The target is a YlbF family regulator from Bellilinea caldifistulae.

Target sequence: MDNPILQNDTPQTNVNFLSEALQNLIDHLTHSEAFIRFRNAEQALMNDSTALDLLNQLARLQQTLKTQQRNNQPTEETLGHLRQLQLQVAEHPLIQDYEYSRETYIALIRQVNQQISQLIRLDFAALTRR

Starting antibody Fv, numbered sequentially along each chain: VH: EVQLVQSGGDLVQPGGSLRLSCAVSGFSVSGASSTWVRQAPGRGLEWVSLIRGKDQTLYADSVKGRFTISRDNSKNTLYLQMNSLRVEDTAVYYCARAVIMKAIKFTILYWGQGTLVTVSS VL: DIQMTQSPSALSASVGDRVTITCQASQDIGSELNWYQQKPGKAPKLLIYDATDLETGVPSRFSGGGSGTDFTFTISSLQPEDIATYYCHQGFSYPHTFGQGTKVELK

Modelled complex:
Amino acid sequence: MDNPILQNDTPQTNVNFLSEALQNLIDHLTHSEAFIRFRNAEQALMNDSTALDLLNQLARLQQTLKTQQRNNQPTEETLGHLRQLQLQVAEHPLIQDYEYSRETYIALIRQVNQQISQLIRLDFAALTRR
Amino acid sequence: EVQLVQSGGDLVQPGGSLRLSCAVSGFSVSGASSTWVRQAPGRGLEWVSLIRGKDQTLYADSVKGRFTISRDNSKNTLYLQMNSLRVEDTAVYYCARAVIMKAIKFTILYWGQGTLVTVSS
Amino acid sequence: DIQMTQSPSALSASVGDRVTITCQASQDIGSELNWYQQKPGKAPKLLIYDATDLETGVPSRFSGGGSGTDFTFTISSLQPEDIATYYCHQGFSYPHTFGQGTKVELK
Repeated sequence: MDNPILQNDTPQTNVNFLSEALQNLIDHLTHSEAFIRFRNAEQALMNDSTALDLLNQLARLQQTLKTQQRNNQPTEETLGHLRQLQLQVAEHPLIQDYEYSRETYIALIRQVNQQISQLIRLDFAALTRR
Repeated sequence: EVQLVQSGGDLVQPGGSLRLSCAVSGFSVSGASSTWVRQAPGRGLEWVSLIRGKDQTLYADSVKGRFTISRDNSKNTLYLQMNSLRVEDTAVYYCARAVIMKAIKFTILYWGQGTLVTVSS
Repeated sequence: DIQMTQSPSALSASVGDRVTITCQASQDIGSELNWYQQKPGKAPKLLIYDATDLETGVPSRFSGGGSGTDFTFTISSLQPEDIATYYCHQGFSYPHTFGQGTKVELK
């Protein structure tokens, strides 16, 4: 297979180099510590029935409260339960690990996007010169 | 019933130190995602610091190296140790507690009453 | 850091008026935007989370809209108790930054 860099002078060959570069970027991102920690935290959360049940209860209570409000029904008891559950969910170790690892991975993606945006401005100026 | 009761605000000179306290009831500080937010006189809200489970901490660049967030689980109390204070640190400081409202994202819901810190000669 | 820009910085309106405040994020934050109300000498109070969801006990005259980078906060009929400063707040990425605030006053 020929070295694409030495022979790239056509639009199709340039698309192939861009696709290879994109795949290399994706490979680095998916092998990064931040991505692996996020994937592991997500998998741990999705395999934990206690954490998932807490999240499901949270969603059900929020819906019950909205229905009571729409129907002008008393809400005090449901609200008390909702407040307790909101605190409990926020304290769960797997939910905290998921949120932290997600934020860390988003920070990495933001850095990559910022660098791409800086490079595109330089490349855009070059591309618009004929 | 969630309450955050703050104390420790004072008038200090530049270069001085001060420790703010936030006594918590209605939840345990030990597993909590807790934060400090400040507001300079006549200005908007500025996030300062965060402590979460496993004692992971984050700081705004403006206070990093000078401020330390901590908690004492036996007293259910959050602290902000402020060292090398500057005039621009003058603000009302709020402690606050985030909860999960929707999705797996922390939203600040509970706030302390605020305490004034004044840094001036 | 994500900058949050509110407009206007202050406004005056009469009781019963429709009030609209805008908030622009320096990058796409999806729907992870909150609105806080702060009255003088008081701590902030959460009104709206996730761009459009009303916090419990908040009157229905308050609403939020938008996604991505452009968000709105609306009071459909201003009441005297709504006189306050309003802040948008992004929960997308640390540090979770606030807008500079919008002071709402009676005309």

All structures and binding outcomes here are computed predictions, not measurements.

## Trial 1

What happens on changing light-chain aspartate 53 to serine?

Prediction: The edit is predicted to be harmless, but is not kept. Asp53 only grazes target Lys66 and serine makes no lasting contact, so there seems little to lose.

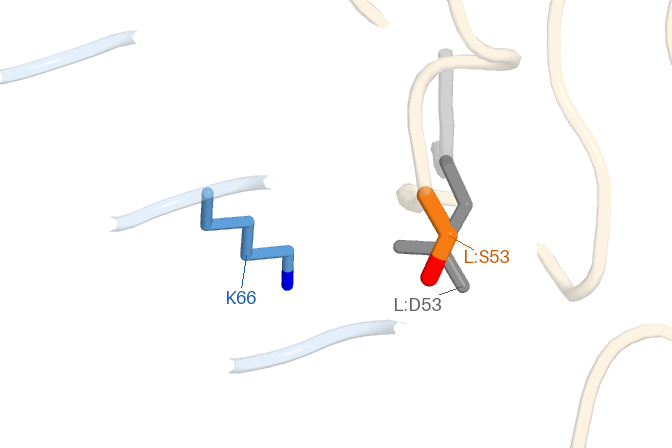
Light-chain aspartate 53 to serine near target Lys66, with the old side chain gray, the new orange and target residues blue. Dashes in these pictures mark polar contacts in a single prediction; the description keeps to bonds found in a majority of the models.

## Trial 2

How does heavy-chain isoleucine 100 to valine fare?

Prediction: It is predicted to boost binding and is carried forward. The smaller CDR-H3 residue still rests against target Val89 and Ala90, and adds a backbone-to-backbone hydrogen bond with target Gln86. Heavy-chain Phe106 gains contact with target Ile95 and Gln96, suggesting that the loop settles closer.

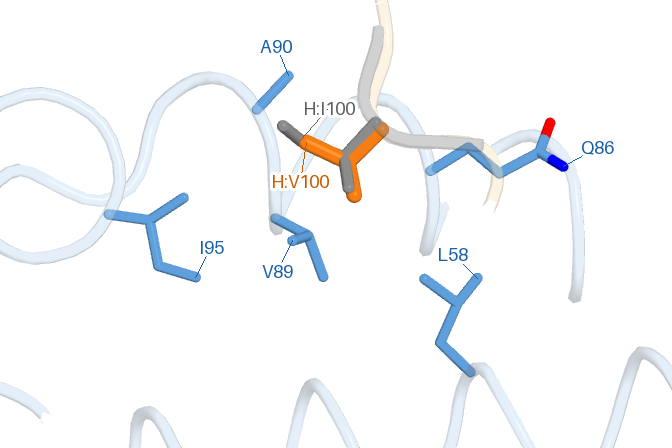
Heavy-chain isoleucine 100 to valine, with target Gln86, Val89 and Ala90.

## Trial 3

What does heavy-chain leucine 109 to alanine do?

Prediction: The predicted effect is negative, so leucine stays. Leu109 lies against target Arg83, a contact that alanine is probably too short to maintain.

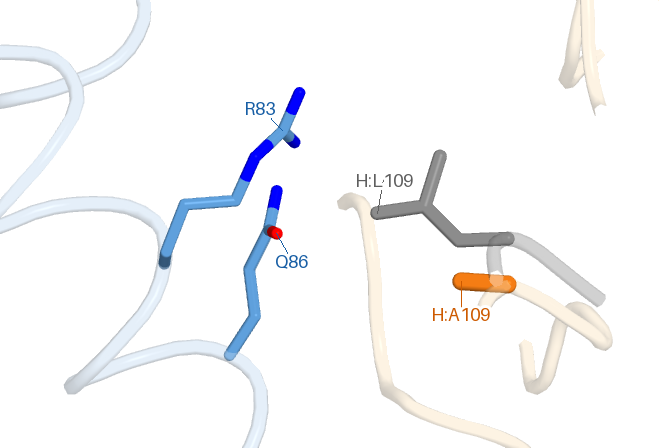
Heavy-chain leucine 109 to alanine, with target Arg83 and Gln86.

## Trial 4

What if heavy-chain methionine 101 to threonine joins light-chain phenylalanine 92 to arginine and histidine 96 to arginine?

Prediction: This is a poorer predicted binder and is dropped. Thr101 keeps the backbone hydrogen bond to target Gln62, and Arg96 replaces a hydrogen bond to target Glu103 with salt bridges to it and Glu99. However, Arg92 gives up packing against target Ile106 and brings positive charge near target Arg102. Repulsion may outweigh the gains, though no edit is isolated.

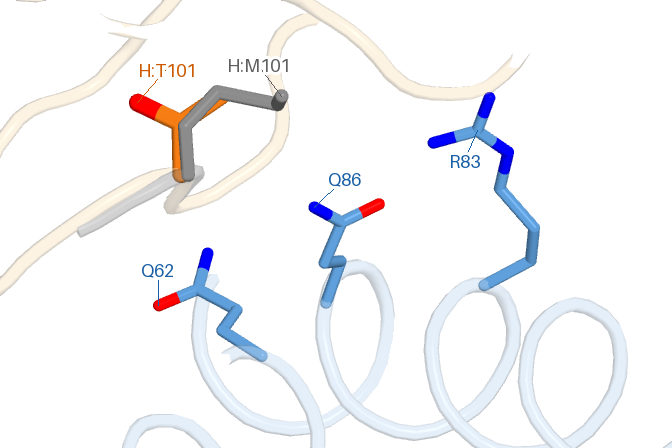
Heavy-chain methionine 101 to threonine, with target Gln62, Arg83 and Gln86.

## Trial 5

How do heavy-chain alanine 98 to valine and light-chain phenylalanine 92 to leucine work together?

Prediction: The pair is predicted to diminish binding and is discarded. Position 98 still skims target Ala90, and position 92 still meets target Ile106. Contacts disappear elsewhere, including the hydrogen bond from heavy-chain Arg97 to the target Leu87 backbone, but the cause is unclear.

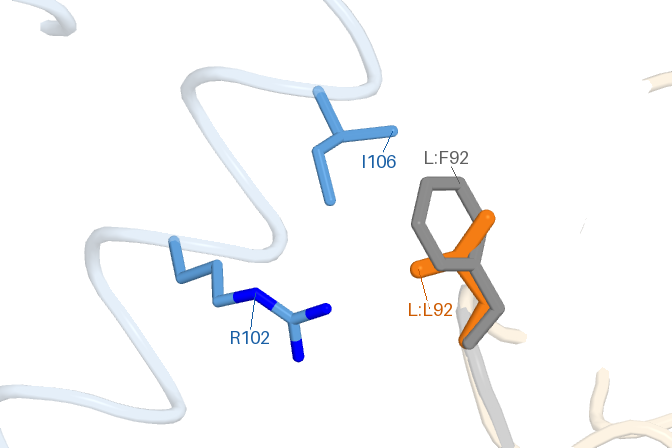
Light-chain phenylalanine 92 to leucine, with target Arg102 and Ile106.

## Trial 6

What follows from light-chain glutamate 32 to glutamine?

Prediction: The predicted effect is neutral, and glutamate stays. The salt bridge with target Arg102 fades to a glancing contact. A new backbone hydrogen bond from light-chain Phe92 to that arginine may compensate.

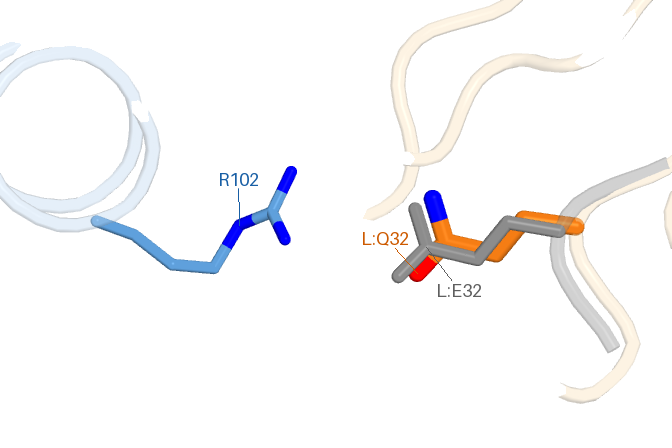
Light-chain glutamate 32 to glutamine, with target Arg102.

## Trial 7

What about light-chain aspartate 53 to lysine?

Prediction: The edit is predicted to be harmful and is rejected. Where aspartate grazes target Lys66, lysine leans on target Leu65, and the antibody adopts a different pose. Since serine is tolerated, lysine's length or positive charge is a likelier cause than loss of the acid.

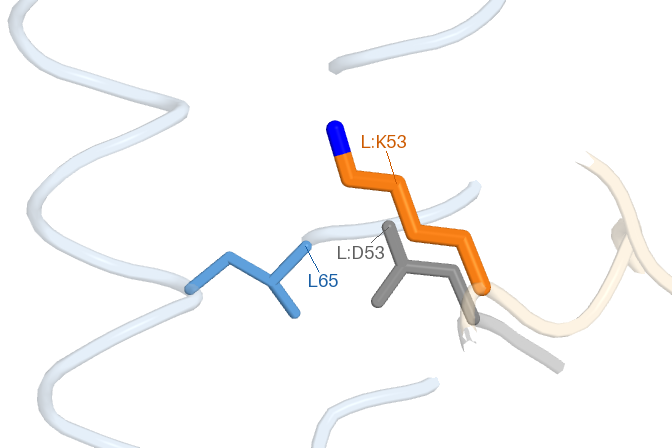
Light-chain aspartate 53 to lysine near target Leu65, with the old binder laid onto the new pose.

## Trial 8

How does heavy-chain valine 99 to asparagine turn out?

Prediction: It gives a far poorer predicted binder, so valine remains. Val99 nestles against target Gln86 and Leu87, whereas polar asparagine hardly reaches Gln86. The pose shifts: heavy-chain Met101 finds new contacts, but heavy-chain Phe27 leaves target Leu87 and heavy-chain Arg52 loses its salt bridge to target Glu99. Valine's nonpolar fit probably helps position the heavy chain.

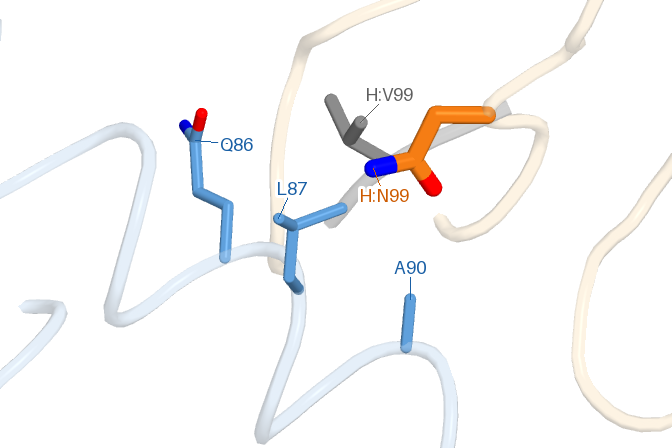
Heavy-chain valine 99 to asparagine, with target Gln86, Leu87 and Ala90.

## Trial 9

What comes of heavy-chain arginine 52 to asparagine with glycine 53 to proline?

Prediction: The pair is predicted to be harmless, but is not adopted. Asn52 loses the salt bridge to target Glu99 and most contact with target Tyr100. Pro53 exchanges a backbone hydrogen bond to target Gln96 for packing. New contacts, including a hydrogen bond from heavy-chain Gln56 to target Tyr100, may offset the losses.

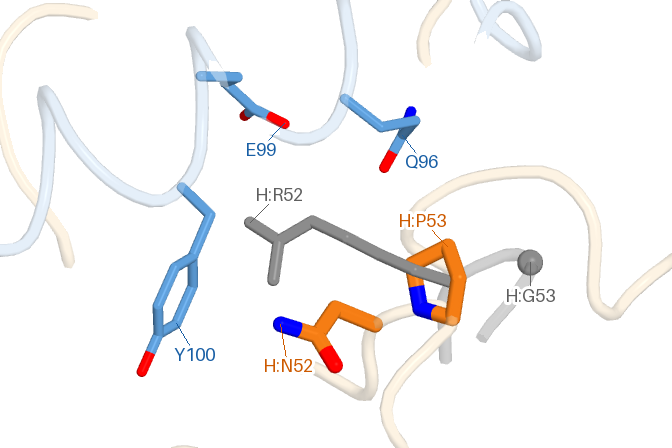
Heavy-chain arginine 52 to asparagine and glycine 53 to proline, with target Gln96, Glu99 and Tyr100.

## Trial 10

What does heavy-chain valine 100 to leucine do?

Prediction: The predicted effect is strongly negative, and valine stays. Leucine keeps target Val89 and reaches target Leu58, but loses Ala90 and the backbone bond to Gln86. Both valine and isoleucine fare better, suggesting that this site prefers branching next to the backbone.

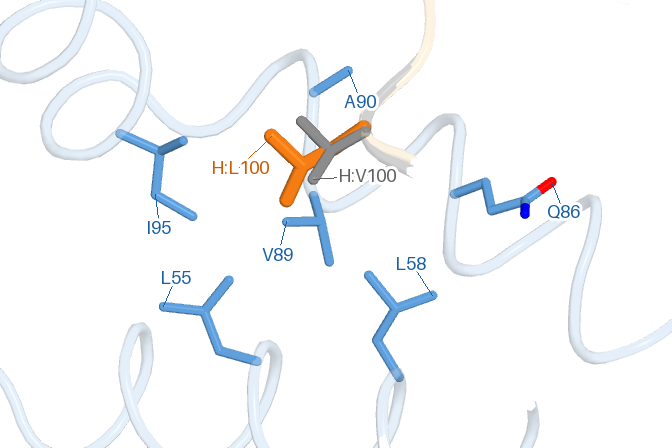
Heavy-chain valine 100 to leucine, with target Leu58, Gln86, Val89 and Ala90.

## Trial 11

How does light-chain glycine 91 to arginine fare?

Prediction: Predicted binding is about unchanged, so the best design so far stands. Glycine only skirts target Glu103, while arginine forms a salt bridge with target Glu99 but approaches the like charge of target Arg102. Heavy-chain Arg52 switches from target Glu99 to Glu103, so gains and costs may cancel.

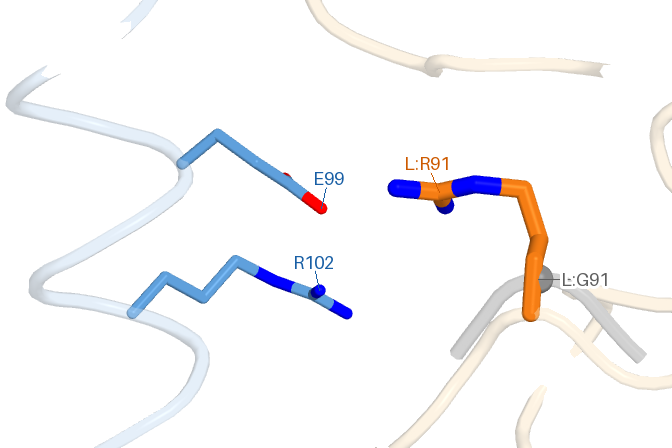
Light-chain glycine 91 to arginine, with target Glu99 and Arg102.

## Trial 12

What is the effect of heavy-chain glutamine 56 to serine?

Prediction: The edit is predicted to be harmless and is left out. Serine loses most of glutamine's packing against target Tyr100, which suggests that this contact contributes little.

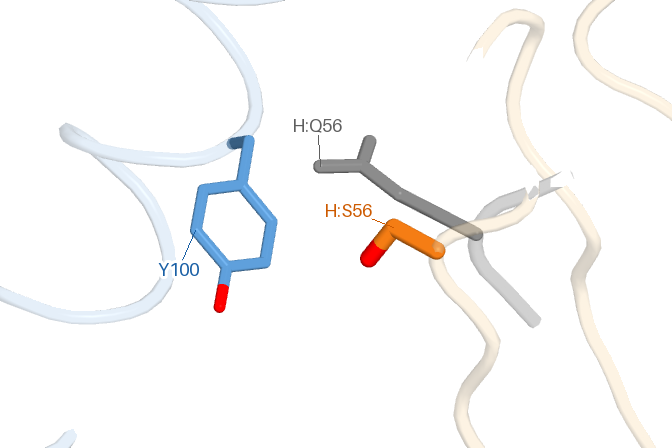
Heavy-chain glutamine 56 to serine, with target Tyr100.

## Trial 13

What if heavy-chain alanine 103 to serine accompanies light-chain glutamate 32 to tyrosine and glycine 91 to asparagine?

Prediction: This is a better predicted binder, and all three edits are kept. Tyr32 replaces the salt bridge to target Arg102 with packing, as aromatic rings often do against arginine's flat end. Asn91 brushes target Arg102 as well as Glu103, and Ser103 loses a faint contact with target Leu55. Light-chain Phe92 gains a backbone hydrogen bond to target Arg102. No single edit can be credited.

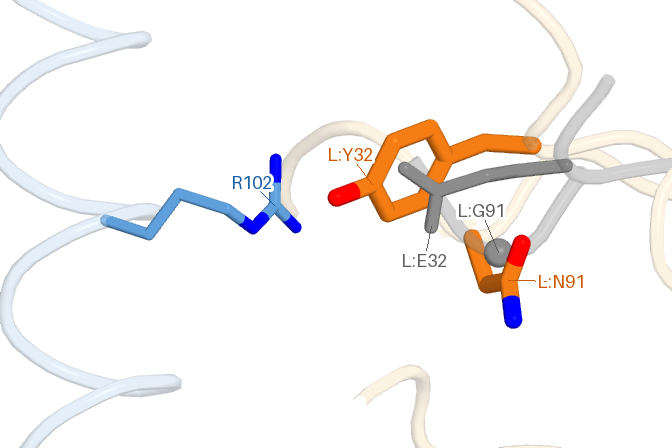
Light-chain glutamate 32 to tyrosine and glycine 91 to asparagine, with target Arg102.

## Trial 14

What comes of heavy-chain alanine 98 to isoleucine, valine 99 to tryptophan and isoleucine 104 to tryptophan?

Prediction: The set is predicted to diminish binding greatly and is dropped. Beforehand, Ala98 skims target Ala90, Val99 meets target Gln86 and Leu87, and Ile104 meets target Leu55 and Tyr98. The variant cannot be placed reliably, so crowding by three larger side chains is only a guess.

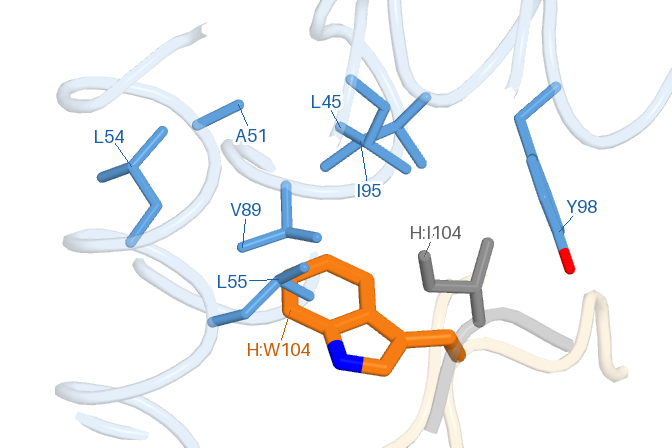
Heavy-chain isoleucine 104 to tryptophan, laid onto the earlier design's pose, with target Leu55, Ile95 and Tyr98.

## Trial 15

How do heavy-chain serine 33 to glycine and glycine 53 to phenylalanine fare with light-chain phenylalanine 92 to leucine?

Prediction: The predicted effect is neutral, and none is kept. Gly33 loses a slight contact with target Gln96, while Phe53 trades a backbone hydrogen bond for packing across target Gln96, Asp97 and Tyr100. Leu92 retains target Ile106 but loses the backbone bond to target Arg102, and heavy-chain Lys54 loses its salt bridge to target Asp97. Added packing may balance the lost polar contacts.

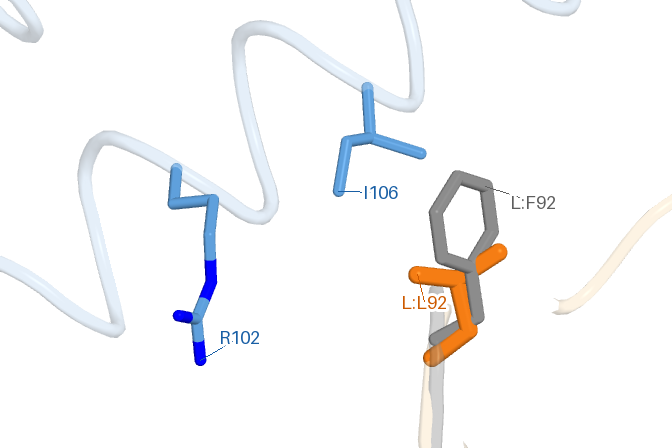
Light-chain phenylalanine 92 to leucine, with target Arg102 and Ile106.

## Trial 16

What about heavy-chain serine 33 to threonine with light-chain tyrosine 94 to serine?

Prediction: The pair is predicted to be helpful and is carried forward. Thr33 turns a slight contact with target Gln96 into a hydrogen bond. Ser94 keeps the backbone bond to target Glu103, replaces ring packing there with another hydrogen bond, and adds a backbone bond to target Arg110. Heavy-chain Arg52 gains a salt bridge to target Glu103. Small hydroxyl side chains seem to suit this polar surface, though their separate contributions are unknown.

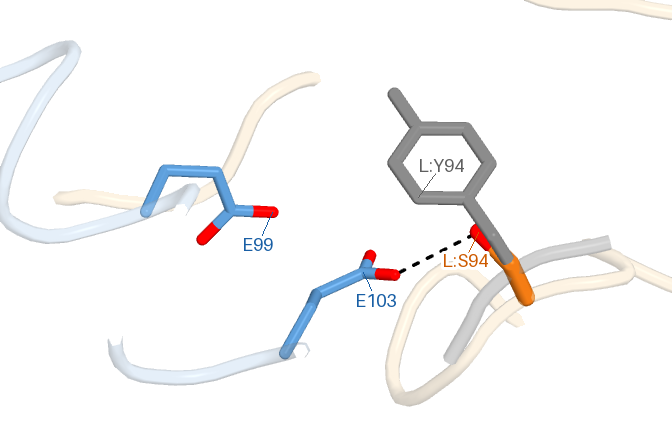
Light-chain tyrosine 94 to serine, with target Glu99 and Glu103.

## What the predictions favor

The overall best design combines the edits from trials 2, 13 and 16, and is a far better predicted binder than the start, with a confidently modelled interface.

Final sequence: VH: EVQLVQSGGDLVQPGGSLRLSCAVSGFSVSGATSTWVRQAPGRGLEWVSLIRGKDQTLYADSVKGRFTISRDNSKNTLYLQMNSLRVEDTAVYYCARAVVMKSIKFTILYWGQGTLVTVSS VL: DIQMTQSPSALSASVGDRVTITCQASQDIGSYLNWYQQKPGKAPKLLIYDATDLETGVPSRFSGGGSGTDFTFTISSLQPEDIATYYCHQNFSSPHTFGQGTKVELK

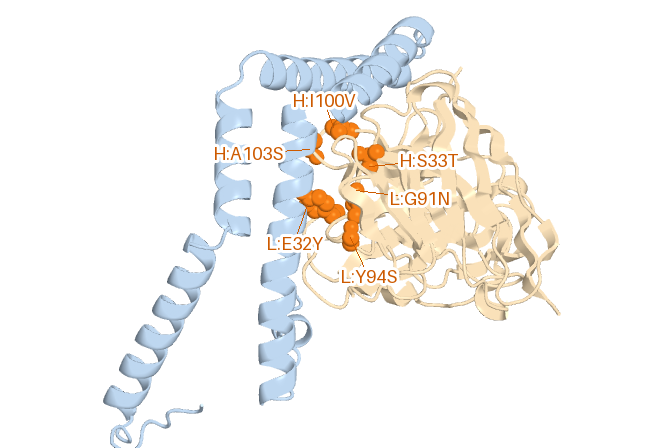
The final complex, with the target pale blue, the binder pale orange and side chains that differ from the start as orange spheres.

The predictions favor a nonpolar CDR-H3 against the target's helices: compact heavy-chain Val99 and Val100 along target Gln86 to Ala90, and heavy-chain Leu109 reaching target Arg83. Heavy-chain Ile104 and Phe106 extend this packing, though neither is tested alone.

On the polar stretch from target Gln96 to Arg110, they favor heavy-chain Thr33 together with light-chain Ser94 for hydrogen bonds, and aromatic light-chain Tyr32 against target Arg102, alongside its two companion edits. Heavy-chain positions 52, 53 and 56 appear more forgiving, and extra salt bridges do not guarantee better predicted binding.

They disfavor asparagine at heavy-chain 99, leucine at 100, alanine at 109 and enlarging several CDR-H3 residues at once. In the light chain, they weigh against lysine at 53 and, less certainly, arginine at 92 beside target Arg102.